Interface mutations in a minibinder against bacteriophage Gp15 protein

The target is the bacteriophage Gp15 protein.

Target sequence: MYNVLLDPLPEEWNGHRIDPAFQNGIQIMQLMEDTEISESEKVQLASDLLFLDPPETVQEALDGIVWFMGGWNTDNQDTGEKNEDPVMDWDMDQWRIYSAFRKQYGIDLNDLGKHCVGYQLEDKKLIPVYEENSLHFWVFMGLLTTLDDCAFTRIADIRAKKLEGKMDPKEKAFYRQAKKRYEIGKKKAEKETDEDIAAVEDFRRLAGLG

Starting binder sequence: MDRIVSKRSRELVEYFKREGKSVSEVFEALRAHGVPDEDLEQVLKEKLKAIKRNSYFFTFMRGNR

Folding the sequences together gives this model.
Amino acid sequence: MYNVLLDPLPEEWNGHRIDPAFQNGIQIMQLMEDTEISESEKVQLASDLLFLDPPETVQEALDGIVWFMGGWNTDNQDTGEKNEDPVMDWDMDQWRIYSAFRKQYGIDLNDLGKHCVGYQLEDKKLIPVYEENSLHFWVFMGLLTTLDDCAFTRIADIRAKKLEGKMDPKEKAFYRQAKKRYEIGKKKAEKETDEDIAAVEDFRRLAGLG
Amino acid sequence: MDRIVSKRSRELVEYFKREGKSVSEVFEALRAHGVPDEDLEQVLKEKLKAIKRNSYFFTFMRGNR
Repeated sequence: MYNVLLDPLPEEWNGHRIDPAFQNGIQIMQLMEDTEISESEKVQLASDLLFLDPPETVQEALDGIVWFMGGWNTDNQDTGEKNEDPVMDWDMDQWRIYSAFRKQYGIDLNDLGKHCVGYQLEDKKLIPVYEENSLHFWVFMGLLTTLDDCAFTRIADIRAKKLEGKMDPKEKAFYRQAKKRYEIGKKKAEKETDEDIAAVEDFRRLAGLG
Repeated sequence: MDRIVSKRSRELVEYFKREGKSVSEVFEALRAHGVPDEDLEQVLKEKLKAIKRNSYFFTFMRGNR
């Protein structure tokens, strides 16, 4: 069993090199929620994002993607609960997540800095070579899911809160209004498909509008 | 939304996923065996379901005070 306190963060799966940057994990989650692309396109795009050295077969790529996206989670309990309403959104909550990481961890998710990886001899001088620092997706998710009380966690709680008939009417009205204010937009879930966009463009061509 | 996929189709999908180097190769092999494209799509949908953002944050929400 993986233990972040004892084990190194993985940089490969089954002998295949991966790019474990947290941005790749976010993008894989976003594409999994995208209703405009097919499941086979999701597998291909996720594989392209994850693997520097792609596996030999579709099954291997799929297994690696599933492992990468879920391998950080040590609270792997089957609660049996189904929550179809989203509690967070990578676009809508971007500043809340960014601010929380700055405040609670001292981490700038948009500027992780650089480190020296070696030297090159240029004109008889050793010139340092730098690479960007990265944050492993598993560390990012571990930190995200253990955030202390902040705007992000409070809004996620509002979205998850179930409105029960026995609640105080004023409290129920407050949560109903707050849920509406922070509702994750159907606009993103109802984004036009590529087929819809193509149909509109075809119509415009037939009508002479370009 | 969810398509019913026969046992034969599932067996063929699982077999060709283990052989094909690309999704295109898997589609072609399945078509040659009379398996509709939608059966592969449904099997992939089932496999990818666990990656949804809410699946990860359900535990987070229960631990948050």

All structures described here, and all gains, losses and neutral effects, are computed rather than measured.

The first variant carries L48S in binder helix 3, where the leucine contacts target M32, V43 and L62. The mutation produces far weaker predicted binding. No reliable pose emerges, so serine's contacts are unknown, but a small polar group probably cannot cover this nonpolar patch. The starting design remains the parent, the best design so far.

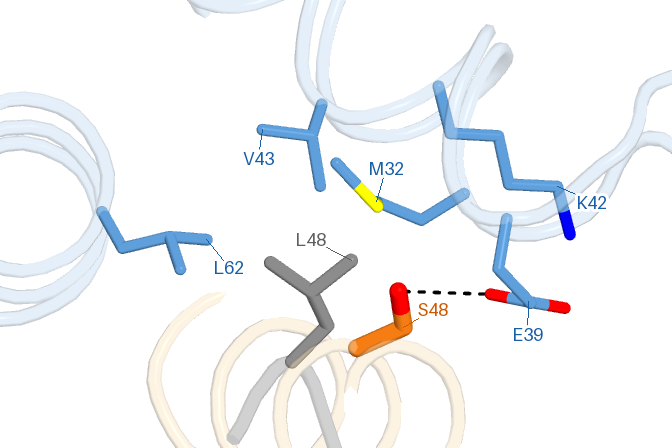
Binder mutation L48S, with the old side chain gray, the new one orange, and target residues including M32, V43 and L62 blue. Throughout, dashed lines are the polar contacts of just the one model drawn; only those that persist from model to model count as bonds in the text.

M61Q replaces a helix 4 methionine lying against target V87, A156 and D157. Predicted target engagement is comparable to the parent's. Glutamine finds no stable partner and the pose shifts, with binder F57 leaving target M141 and T145 while binder S55 meets target M29. Gains may offset losses, and the parent is kept.

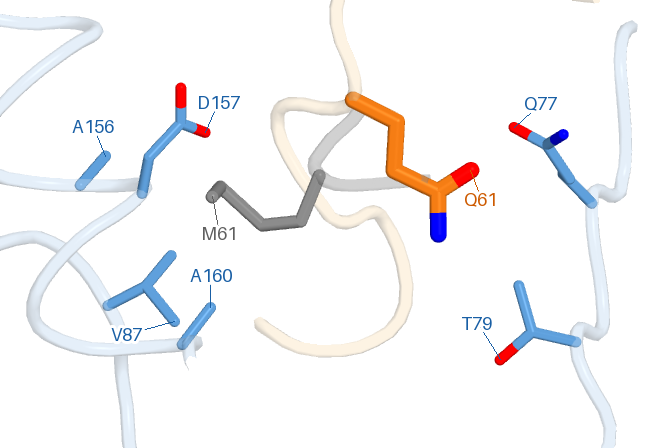
M61Q with target V87, A156 and D157.

K52N alters a helix 3 lysine that hydrogen-bonds to the target M32 backbone and lies near the like-charged target K42. With this mutation, the complex is expected to form about as readily. Asparagine makes no lasting contact, so relief of repulsion may balance the lost bond. The parent stands.

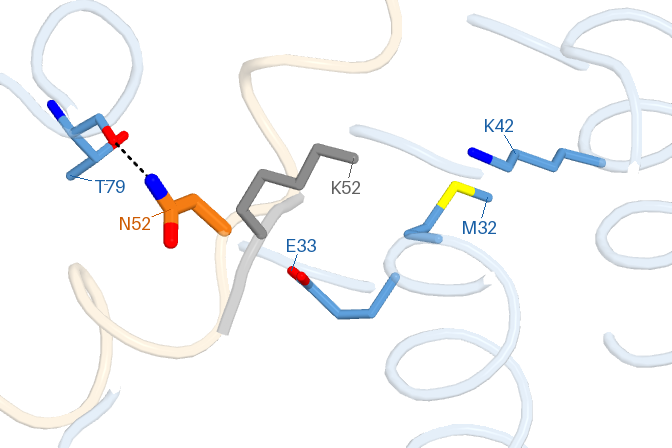
K52N with target M32, E33 and K42.

The binder is next altered by F58I in helix 4, where the ring rests on target T79 and N83. Its modelled grip stays much as it was. In a shifted pose, isoleucine meets target M88 and L144, and binder K52 loses both its hydrogen bond and its like-charge neighbor. These changes apparently cancel, and F58 is retained.

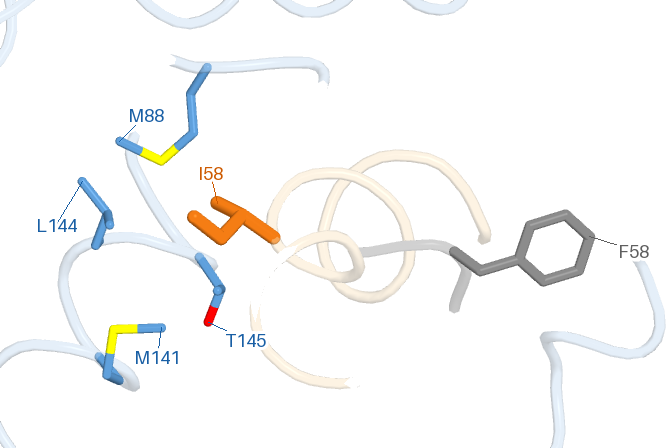
F58I, with the old binder laid onto the new pose, beside target M88 and L144.

Here E41D is examined, shortening a helix 3 glutamate that hydrogen-bonds to target S40 and to the backbone of target E39 and S40. Predicted binding is greatly diminished. Aspartate still touches E39, but the hydrogen bonds disappear and the pose moves. Because the charge is conserved, reach is the likely requirement. The mutation is dropped.

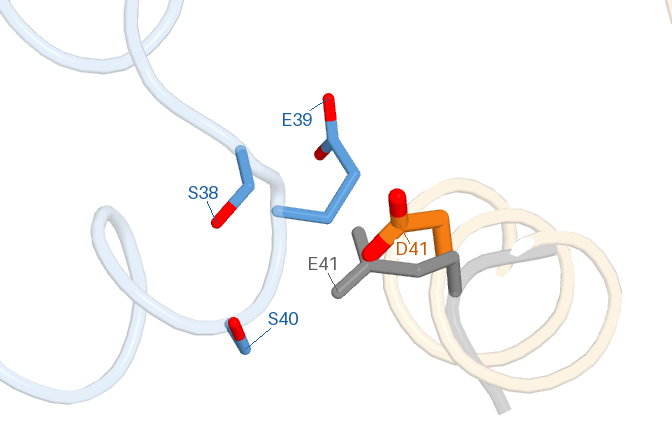
E41D with target S38, E39 and S40.

Y56P changes the start of helix 4, where tyrosine contacts target M29, M69, G70 and W72 and hydrogen-bonds to the M69 backbone. The result is tighter predicted binding, and this variant becomes the parent. Proline sits against target G70, W72 and N73 in a shifted pose. Binder K52 gains a salt bridge to target E33 and the binder N54 backbone bonds to target N73, although binder L48 leaves target M32 and L62. Proline often suits a helix's first turn, and the benefit may come from repositioning its neighbors.

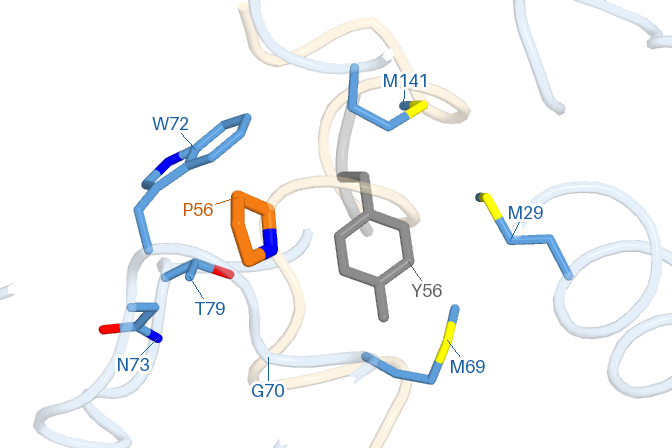
Y56P with target M69, G70, W72 and N73.

K21R exchanges a loop lysine that only grazes target E56, T57 and V58. The computed effect on target engagement is negligible. Arginine is equally marginal beside the same residues, which probably explains the tolerance. The parent is unchanged.

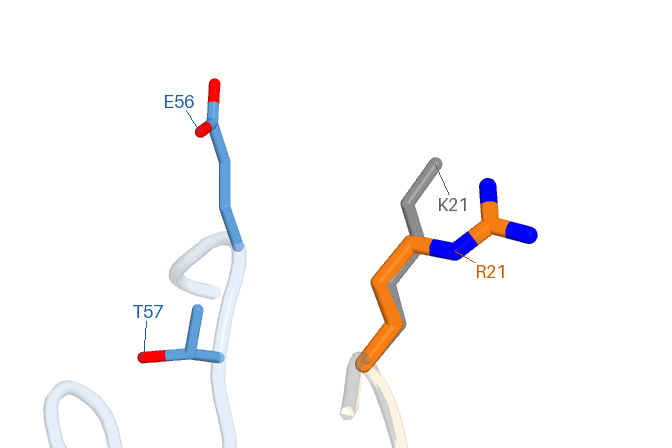
K21R with target E56 and T57.

N54S affects the end of helix 3, where asparagine hydrogen-bonds to target N76 and, through its backbone, to target N73. The mutated binder is predicted to form its complex as readily as the parent. Serine keeps only the backbone bond, suggesting that the N76 contact is dispensable. The mutation is not adopted.

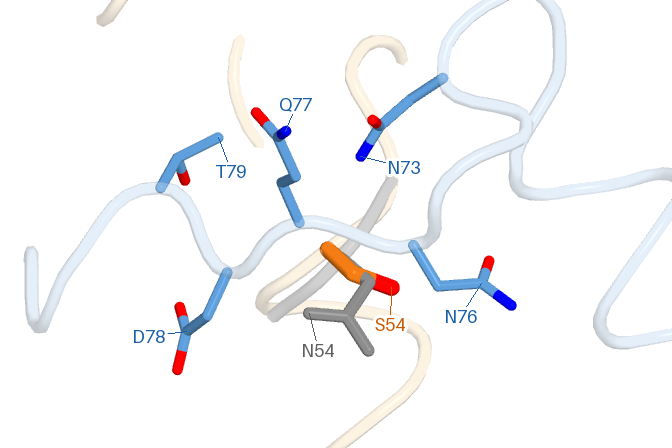
N54S with target N73 and N76.

F58L replaces the helix 4 ring that, in the current parent, lies against target M29, M32, E33 and M69. The binder's predicted hold is essentially unchanged. Leucine retains only M29 and binder K52 loses its salt bridge, but binder K47 gains one with target D63, possibly in compensation. The parent keeps F58.

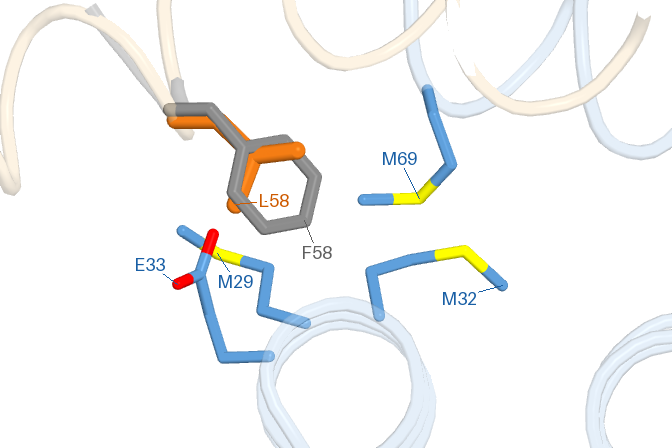
F58L with target M29, M32, E33 and M69.

The next variant, F57L, changes a helix 4 phenylalanine surrounded by target M29, M69, G71, W72, F137, W138 and M141. Computed binding is largely unaffected. Leucine contacts target M29, W90, F137 and M141, so a smaller hydrophobic group seems adequate in this pocket. The parent is retained.

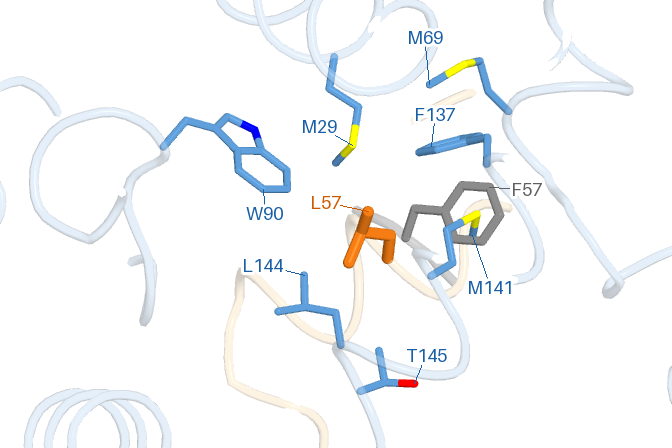
F57L with target M29, W90, F137 and M141.

I51M replaces a helix 3 isoleucine that touches target M32, V66 and M69. It yields stronger predicted binding and joins Y56P in the parent. Methionine keeps those contacts and also reaches target I65, while binder L48 regains target M32. The longer, flexible chain probably fills this hydrophobic site more completely.

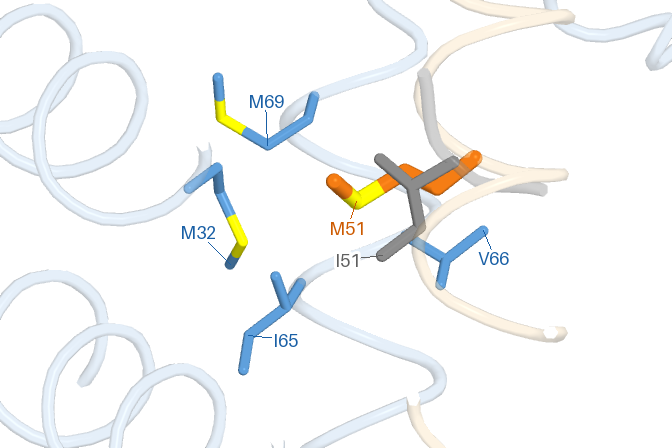
I51M with target M32, I65, V66 and M69.

R62Y removes a helix 4 arginine that forms a salt bridge with target E33 and a hydrogen bond with the target E84 backbone. Modelled engagement is similar to the parent's. Tyrosine hydrogen-bonds to E33 and lies along target K82, E84, D85 and P86, while its backbone bonds to target N83. The added loop contacts may merely repay the lost charge pair, and R62 stays.

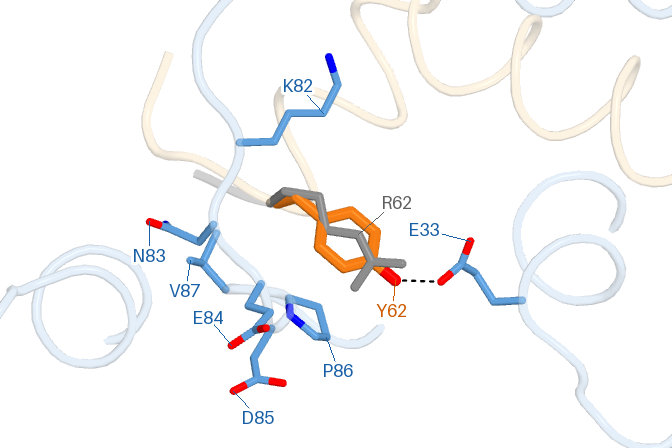
R62Y with target E33 and the loop from K82 to V87.

L44D places an acid in helix 3 where leucine contacts target E39, S40 and V43. With it, the complex is expected to form far less readily. The pose changes, aspartate only skims target Q59 and L62, and binder K17 loses its hydrogen bonds to Q59. Lost nonpolar contact and repulsion from E39 are plausible causes. The parent keeps L44.

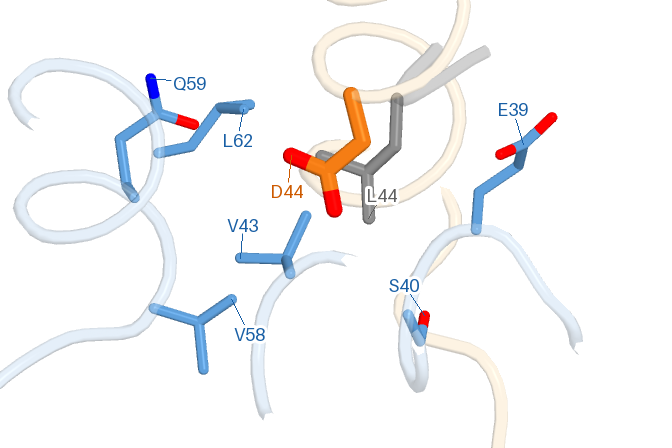
L44D with target E39, S40, V43, Q59 and L62.

R62I returns to the helix 4 arginine that links to target E33 and E84. The predicted grip remains about the same. Isoleucine merely brushes target E84 through V87. Together with the tyrosine variant, this suggests that the side chain here makes little net contribution. The mutation is not carried forward.

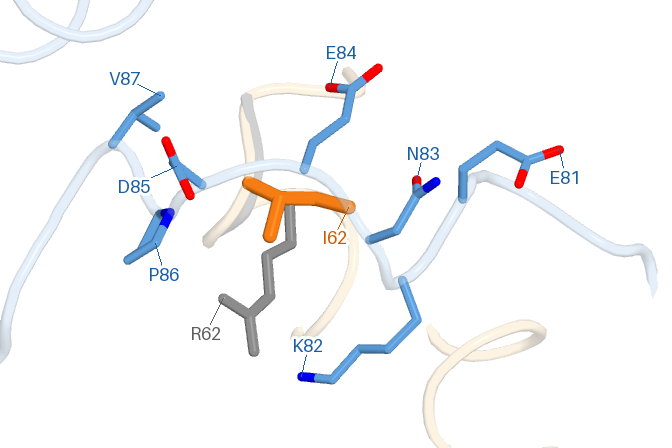
R62I with target E84, D85, P86 and V87.

G63Q adds a side chain in the binder's C-terminal loop, where glycine has only glancing contact with target V87. Binding is predicted to be essentially unaffected. Glutamine lightly touches target E81, N83, V87 and A160, and the backbones of binder R53 and R62 gain hydrogen bonds to target K82 and N83, respectively. Such loop contacts probably add little, and the parent stands.

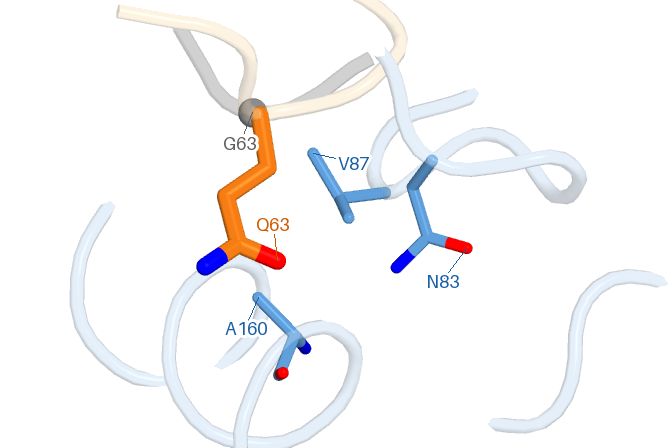
G63Q with target N83, V87 and A160.

The best design overall combines Y56P and I51M. It ranks far above the start, and its interface is predicted with confidence.

Final binder sequence: MDRIVSKRSRELVEYFKREGKSVSEVFEALRAHGVPDEDLEQVLKEKLKAMKRNSPFFTFMRGNR

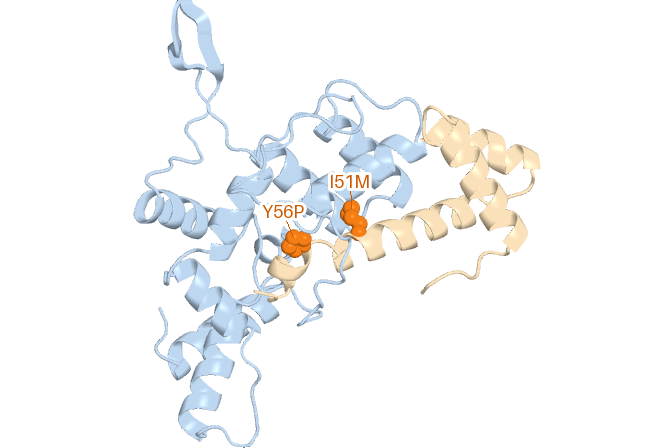
The final complex, with the target pale blue, the binder pale orange, and side chains that differ from the start as orange spheres.

The predictions favor a binder whose helix 3 presents hydrophobic side chains to the target surface around M32, V43, I65, V66 and M69, with leucines at binder positions 44 and 48 and methionine at 51. They also favor glutamate at 41, long enough to hydrogen-bond to target E39 and S40, and proline at 56 against target G70, W72 and N73. Binder positions 57 and 58 meet a surface rich in methionines and aromatic rings, and each accepts leucine in place of phenylalanine. Positions 21, 52, 54, 61, 62 and 63 tolerate the mutations tried without gain, although 52 and 61 are varied only before Y56P shifts the pose. The changes to avoid are a shorter acid at 41, a negative charge at 44 and a small polar residue at 48.